# Designing a nanobody against chicken ribonuclease CL2

The target is ribonuclease CL2 from the chicken, Gallus gallus, and the binder is a nanobody (VHH).

Target sequence: ETRYEKFLRQHVDHPRTLGLMGHRYCAVMLARRQVTAPGRPCKPSNTFVHAPAEDLVATCTRPADATGFHSTSTPMDITACRLRGGDTRPPCNYRARQLHHHVRVSCLDGLPVHLAGTHAS

Starting binder: EVQLVESGGGVVQPGGSLRLSCAASGFTFSGFSMSWVRQAPGKGPEWVSWISGGGGDTFYADSVKGRFTISRDNSKNTLYLQMNSLRPEDTALYYCATDDDYGDEILSSSQGTLVTVSS

The predicted pose of the binder on its target:
């Protein structure tokens, strides 16, 4: 699996998977996308972006900021999943937040390979 | 090259305190969320605490909540874990990691830092 393929698996759900709401979205999608490997603790945080992968790829052609990261020119719908409570053993319980944020990535060979964060403006 | 180097472990009595440090180099530290992970003898890894890249959001395992504090200094590329009210069950090898590295790749350049809590 390439770093770009891992990025897509962990961070891109477009169009947004239907029929899953709130914490159920996070619980199902982190498992379905295998974000936490078998035998590993629950990942404390993971963000899914609900925009076409090509829009994230296009962001890699924009100038990097002073820290070397590239932000999307427009905000995108995202689901921010954060592990609830302190139980890091599966099954993993997540809180979901639906946000409309710019997505900040690092790029390798013109492809997004790391989701560095999101921001409102 | 990417490096993460842990320090600050040692032997401490129950109820004592330690502060762990993780020095980062070779990548833009502020762009990565960071975790402390521990592994007790004969057990699998346990995610202890997590902090966002900017430091504005944190997470703690229930077993350490209220006793441990994660922090970072992005100007010094350093991650910290303040451990108070230590218990024997906190005995473990502690290491730092990024979210991207935990699943598939280890960026730590050291074997972690050992914390032993015994009377």
């Amino acid at each position: 699996e390439t770093r770009y393929e891992k990025f897509l698996r962990q961070h891109v759900d477009h169009p947004r998977t239907l029929g899953l709401m709130g914490h159920r979205y996070c619980a199902v999608m982190l498992a379905r996308r295998q974000v936490t490997a078998p035998g590993r603790p629950c990942k404390p945080s993971n963000t899914f972006v609900h925009a076409p992968a090509e829009d994230l790829v296009a962001t890699c052609t924009r100038p990097a900021d002073a820290t070397g990261f590239h932000s999307t020119s427009t905000p995108m719908d995202i689901t921010a999943c954060r592990l609830r409570g302190g139980d890091t053993r599966p099954p993993c319980n997540y809180r979901a937040r639906q946000l409309h944020h710019h997505v900040r990535v690092s790029c390798l060979d013109g492809l997004p390979v790391h989701l560095a964060g999101t921001h409102a403006s | 090259e990417v490096q993460l180097v842990e320090s600050g472990g040692g032997v401490v009595q129950p109820g004592g305190s330690l502060r762990l440090s993780c020095a980062a180099s070779g990548f833009t530290f502020s762009g990565f969320s960071m975790s402390w992970v521990r592994q007790a003898p004969g057990k699998g890894p346990e995610w202890v605490s997590w902090i966002s890249g900017g430091g504005g959001d944190t997470f703690y395992a229930d077993s350490v909540k209220g006793r441990f504090t994660i922090s970072r200094d992005n100007s010094k590329n350093t991650l910290y874990l303040q451990m108070n009210s230590l218990r024997p069950e906190d005995t473990a090898l502690y290491y730092c990691a990024t979210d991207d590295d935990y699943g598939d790749e280890i960026l730590s350049s050291s074997q972690g830092t050992l914390v032993t809590v015994s009377s």

The target's site includes helix residues Lys6, Arg9 and Gln10, strand residues such as Arg82 and His114, and loops carrying Gln34, Arg40 to Pro44, Phe69 and Gly85 to Thr88. Numbering runs sequentially along each chain and follows no antibody scheme. All structures and outcomes here are computed rather than measured, so real binding may differ.

## 1. Binder position 57

Problem: Is the predicted effect of tryptophan in place of Asp57 on affinity positive, negative, or null?

Solution: Strongly negative. Asp57 forms a salt bridge with the target's Arg82, whereas the mutant cannot be placed reliably on the target. Losing the charge, adding a bulky ring, or both may be responsible. Asp57 stays.

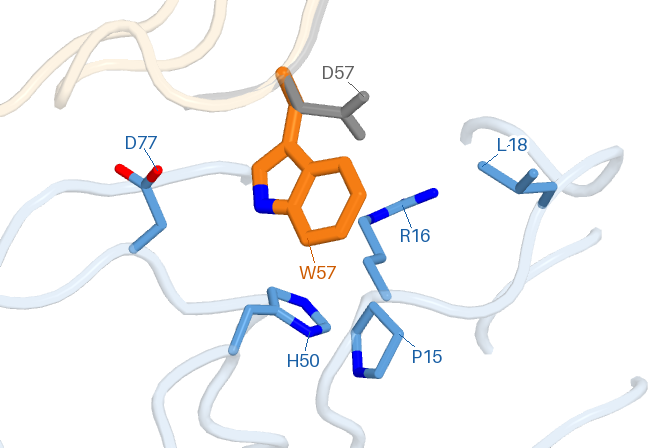
Tryptophan in place of Asp57, with the old binder overlaid on the new pose, the old side chain gray, the new one orange, and target Pro15, Arg16, Leu18, His50 and Asp77 blue. The close-ups each come from a single predicted structure, whose polar contacts are dashed; the discussion ignores those that don't recur across predictions.

## 2. Binder position 58

Problem: Does modelled binding get worse or better with tryptophan in place of Thr58?

Solution: Most likely neither. Both residues hydrogen-bond to the target's Arg82 through their backbone, which may explain why such different side chains are tolerated. The binder shifts, trading some contacts along the target's loops for others. The replacement is not kept.

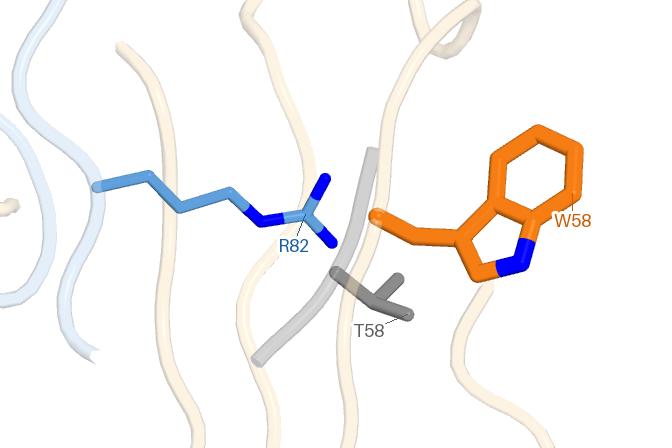
Tryptophan in place of Thr58, shown with target Arg82.

## 3. Binder position 102

Problem: Is lysine in place of Tyr102 expected to improve, impair, or maintain binding?

Solution: It likely maintains it. The tyrosine only grazes the target's Pro41. In a shifted pose, the lysine makes a backbone hydrogen bond to the target's Lys6, a contact that does not use its positive charge. The starting binder remains the best design so far.

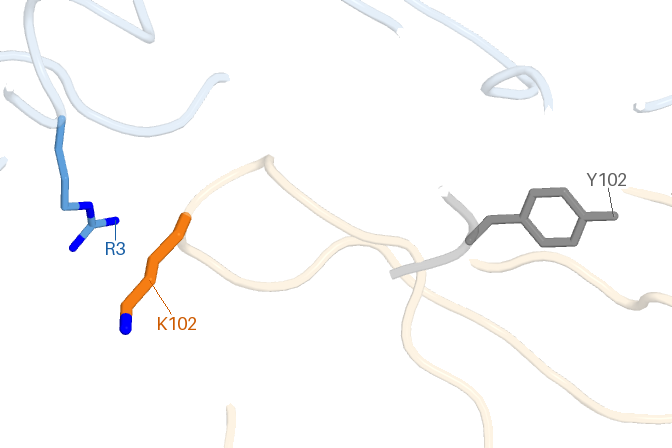
Lysine in place of Tyr102, with target Arg3 and the old binder overlaid on the new pose.

## 4. Binder positions 57, 58 and 103

Problem: Are glutamate in place of Asp57, aspartate in place of Thr58 and isoleucine in place of Gly103 together likely to strengthen binding?

Solution: Yes, predicted binding improves. The pose shifts, and the longer Glu57 forms salt bridges with both Arg82 and Arg97 of the target. Positions 58 and 103 lose their backbone hydrogen bonds to target Arg82 and Arg40, respectively, and find no lasting partner. The binder's Trp47 moves from target Pro41 toward Leu83 and Gly85.

The added salt bridge is a tempting explanation, but this mutant does not isolate any one replacement. All three enter the best design so far.

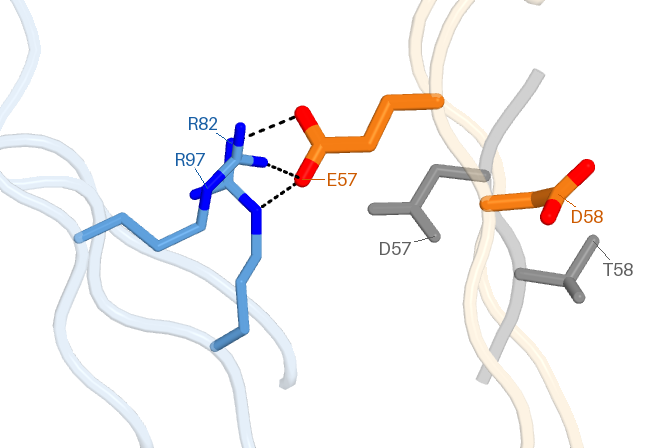
Glutamate in place of Asp57 and aspartate in place of Thr58, with target Arg82 and Arg97.

## 5. Binder positions 28, 50 and 102

Problem: How would lysine in place of Thr28, threonine in place of Trp50 and glutamate in place of Tyr102 change predicted engagement with the target?

Solution: They probably weaken it. Lys28 rests against the target's Phe69, as threonine does. The broad ring of Trp50 covers target Pro44, Ser45 and Arg82, while the small Thr50 reaches only Pro44. Glu102 keeps the tyrosine's contact with target Arg3, adding a salt bridge to it and a hydrogen bond to target His114.

Lost packing at position 50 may outweigh these polar gains, although the effects cannot be separated. None of the replacements is kept.

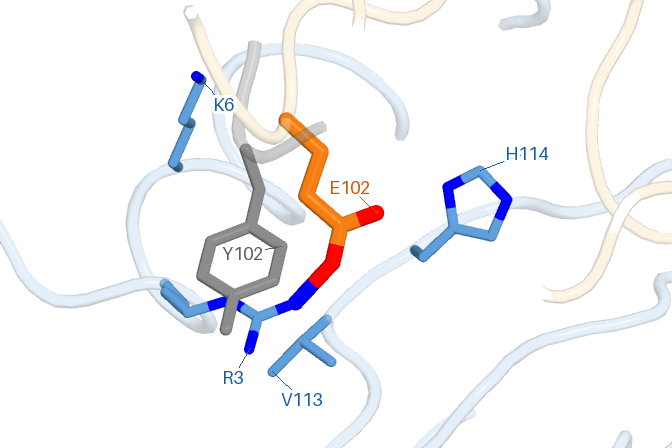
Glutamate in place of Tyr102, with target Arg3, Lys6, Val113 and His114.

## 6. Binder position 57

Problem: Is the computed effect of serine in place of Glu57 on affinity positive, negative, or null?

Solution: Probably negative. The short, neutral serine gives up the salt bridges to target Arg82 and Arg97 and only brushes Arg82 as the binder shifts. Together with the tryptophan result, this suggests that position 57 needs a negative charge. Glu57 stays.

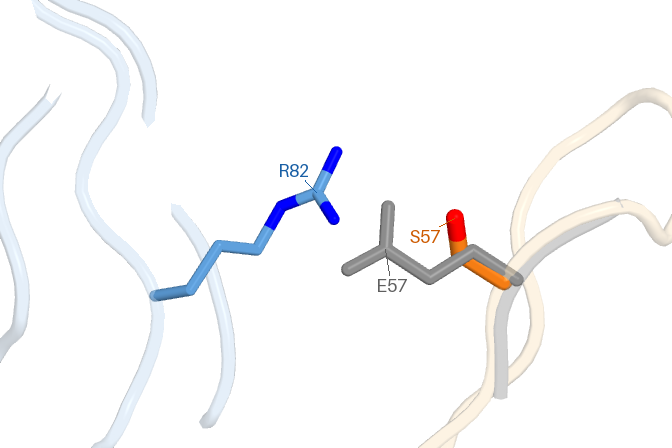
Serine in place of Glu57, with target Arg82 and the old binder overlaid on the new pose.

## 7. Binder position 102

Problem: Does predicted binding get worse or better with isoleucine in place of Tyr102?

Solution: Most likely neither. Isoleucine keeps the contact with target Arg3 and also lies against target Val113 and His114. Other contacts come and go, including a lost hydrogen bond from the binder's Pro45 backbone to target Thr88. The gains and losses may cancel, and Tyr102 stays.

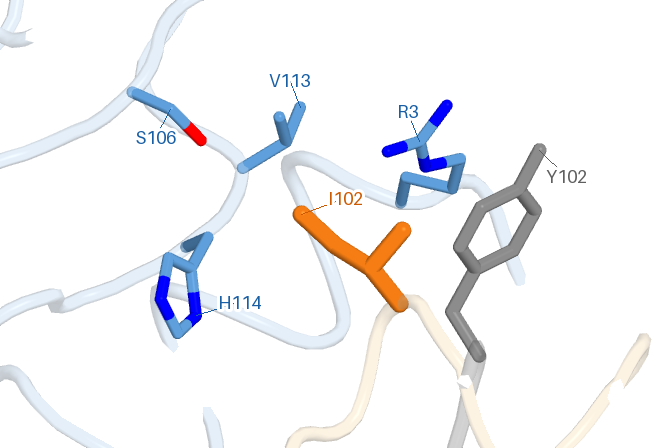
Isoleucine in place of Tyr102, with target Arg3, Ser106, Val113 and His114.

## 8. Binder position 31

Problem: Is glutamine in place of Gly31 expected to improve, impair, or maintain binding?

Solution: It likely impairs it. The backbone of Gly31 hydrogen-bonds to the target's His114. Glutamine loses that bond, instead touching target Phe69 and hydrogen-bonding to target Arg104 in a shifted pose. Having no side chain, glycine may permit a close approach that is worth more than the new contacts. Gly31 stays.

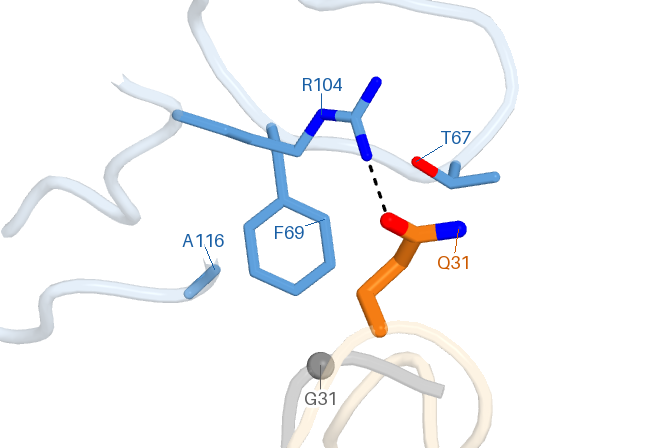
Glutamine in place of Gly31, with target Thr67, Phe69, Arg104 and Ala116.

## 9. Binder position 57

Problem: Is aspartate in place of Glu57 likely to strengthen binding?

Solution: Yes, that is the prediction. The shorter acid keeps the salt bridge to target Arg82 and gives up the one to Arg97. As the pose shifts, the binder's Trp47 leaves target Leu83 and Gly85, settles against Pro41 and Lys43, and hydrogen-bonds to the backbone of Cys42.

Aspartate may seat the binder better against this loop. The gain in mutant 4 therefore seems to come from Asp58, Ile103 or both. Asp57 joins them in the best design so far.

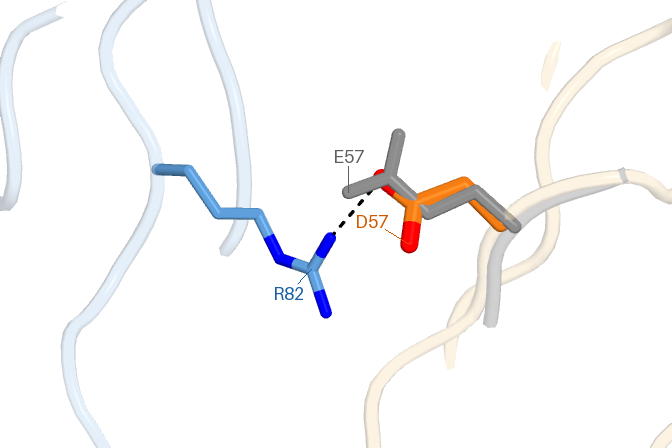
Aspartate in place of Glu57, with target Arg82 and the old binder overlaid on the new pose.

## 10. Binder position 31

Problem: How would threonine in place of Gly31 change the binder's engagement with the target?

Solution: It greatly weakens modelled engagement. Threonine touches target Phe69 and Ser106, but the backbone hydrogen bond to target His114 disappears again. Even a small branched side chain seems to prevent the approach that glycine allows. Gly31 stays.

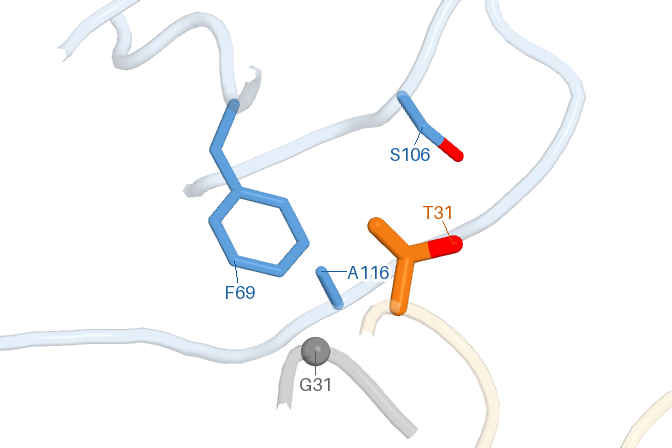
Threonine in place of Gly31, with target Phe69, Ser106 and Ala116.

## 11. Binder position 105

Problem: Is the predicted effect of glutamine in place of Glu105 on affinity positive, negative, or null?

Solution: Negative. A salt bridge with the target's Lys6 becomes a hydrogen bond. Since glutamine is nearly the same size and shape as glutamate, the lost charge is the likeliest cause. Glu105 stays.

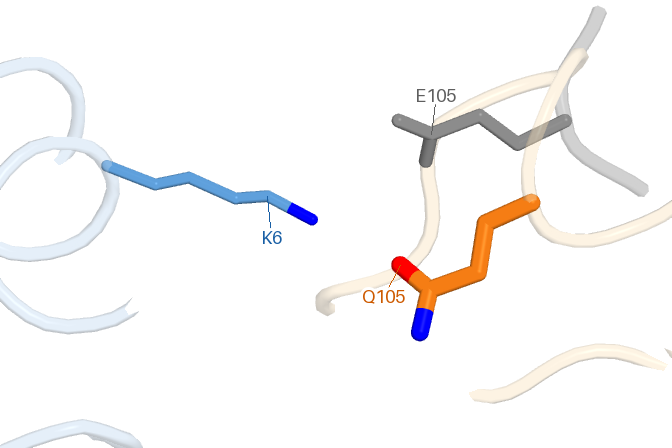
Glutamine in place of Glu105, with target Lys6.

## 12. Binder position 102

Problem: Does computed binding get worse or better with glutamine in place of Tyr102?

Solution: Much better, most likely. In the current pose, tyrosine lies against target Lys6, Gln10 and Val35 and hydrogen-bonds to Arg9 and Gln10. Glutamine exchanges these for a hydrogen bond to the backbone of target Gln34. The binder's Pro45 and Ile103 also gain contact with target Arg40, and its Asp101 backbone bonds to target Lys43.

The slim, neutral amide may help this binder loop fit the target's loops. Removing the ring may not suffice, since lysine and isoleucine change little in earlier designs. Gln102 enters the best design so far.

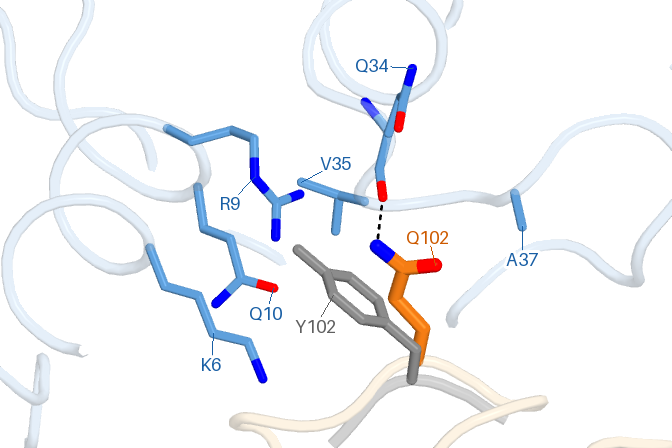
Glutamine in place of Tyr102, with target Lys6, Arg9, Gln10, Gln34, Val35 and Ala37.

## 13. Binder position 32

Problem: Is serine in place of Phe32 expected to improve, impair, or maintain binding?

Solution: It likely impairs it severely. Phe32 rests against the target's His114. Serine still touches that histidine and even hydrogen-bonds to it, but the backbone bond from the binder's Gly31 is lost. The aromatic ring may both supply packing and hold its neighbor in position. Phe32 stays.

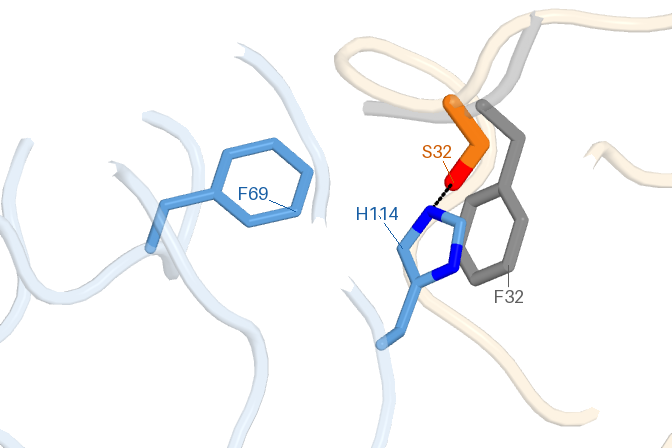
Serine in place of Phe32, with target Phe69 and His114.

## 14. Binder positions 31, 59 and 103

Problem: Are asparagine in place of Gly31, leucine in place of Phe59 and glutamine in place of Ile103 together likely to strengthen binding?

Solution: No, they are predicted to weaken it greatly. Before the change, Gly31 bonds to target His114, Phe59 lies among target Pro44, Leu83, Gly86 and Thr88, and Ile103 touches target Arg40 and Pro41. The mutant has no dependable bound arrangement, so its contacts cannot explain the result. Losing glycine is a plausible cause, but the smaller leucine or the polar glutamine could contribute. None is kept.

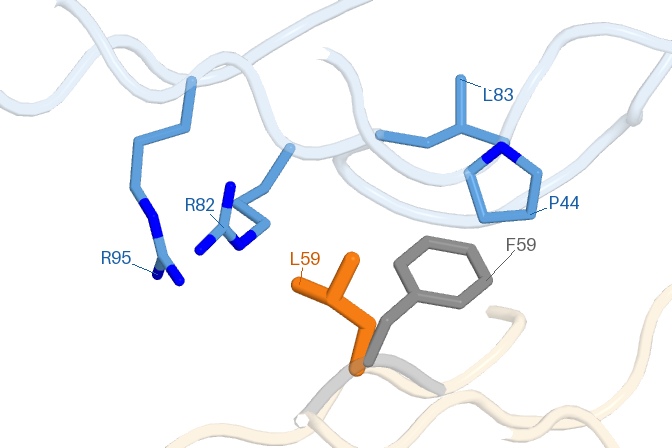
Leucine in place of Phe59, with target Pro44, Arg82, Leu83 and Arg95 and the old binder overlaid on the new pose.

## What the predictions favor

The best design overall is mutant 12, which has a confidently modelled interface and is predicted to bind far better than the start. It carries aspartate in place of Thr58, glutamine in place of Tyr102 and isoleucine in place of Gly103.

Final binder: EVQLVESGGGVVQPGGSLRLSCAASGFTFSGFSMSWVRQAPGKGPEWVSWISGGGGDDFYADSVKGRFTISRDNSKNTLYLQMNSLRPEDTALYYCATDDDQIDEILSSSQGTLVTVSS

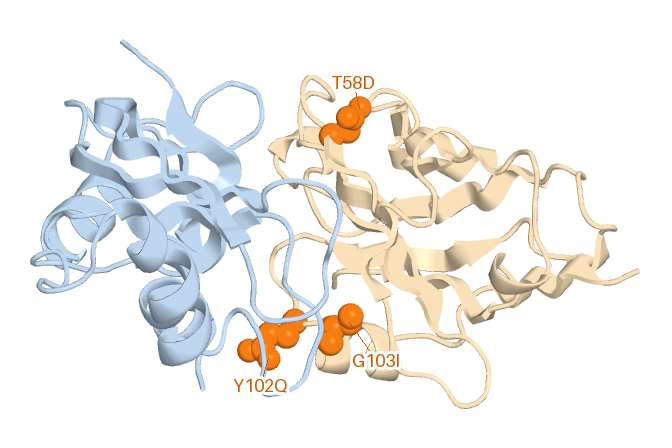
The whole final complex, with the target pale blue, the binder pale orange, and side chains that differ from the start as orange spheres.

The predictions favor acidic binder residues facing the target's basic ones: Asp57 at Arg82, where aspartate outperforms glutamate, and Glu105 at Lys6. The binder's Asp101 and Asp104 also pair with target Lys6 and Arg40, respectively, though neither is tested. Beside target His114, the favored binder residues are glycine at 31 and an aromatic phenylalanine at 32. At 102, the best residue tried is glutamine, which reaches the backbone of target Gln34.

The binder's large hydrophobic residues Trp47, Trp50, Phe59 and Ile103 cover the target's stretch from Arg40 to Ser45, with Phe59 also reaching the region from Leu83 to Thr88. Their individual contributions are not isolated. Binder position 58 meets the target through its backbone and appears more tolerant.

The predictions argue against adding a side chain at binder position 31, removing the ring at 32, or neutralizing 57 or 105. Extra contacts alone are a poor guide, because a new salt bridge or hydrogen bond can come with a less favorable fit elsewhere.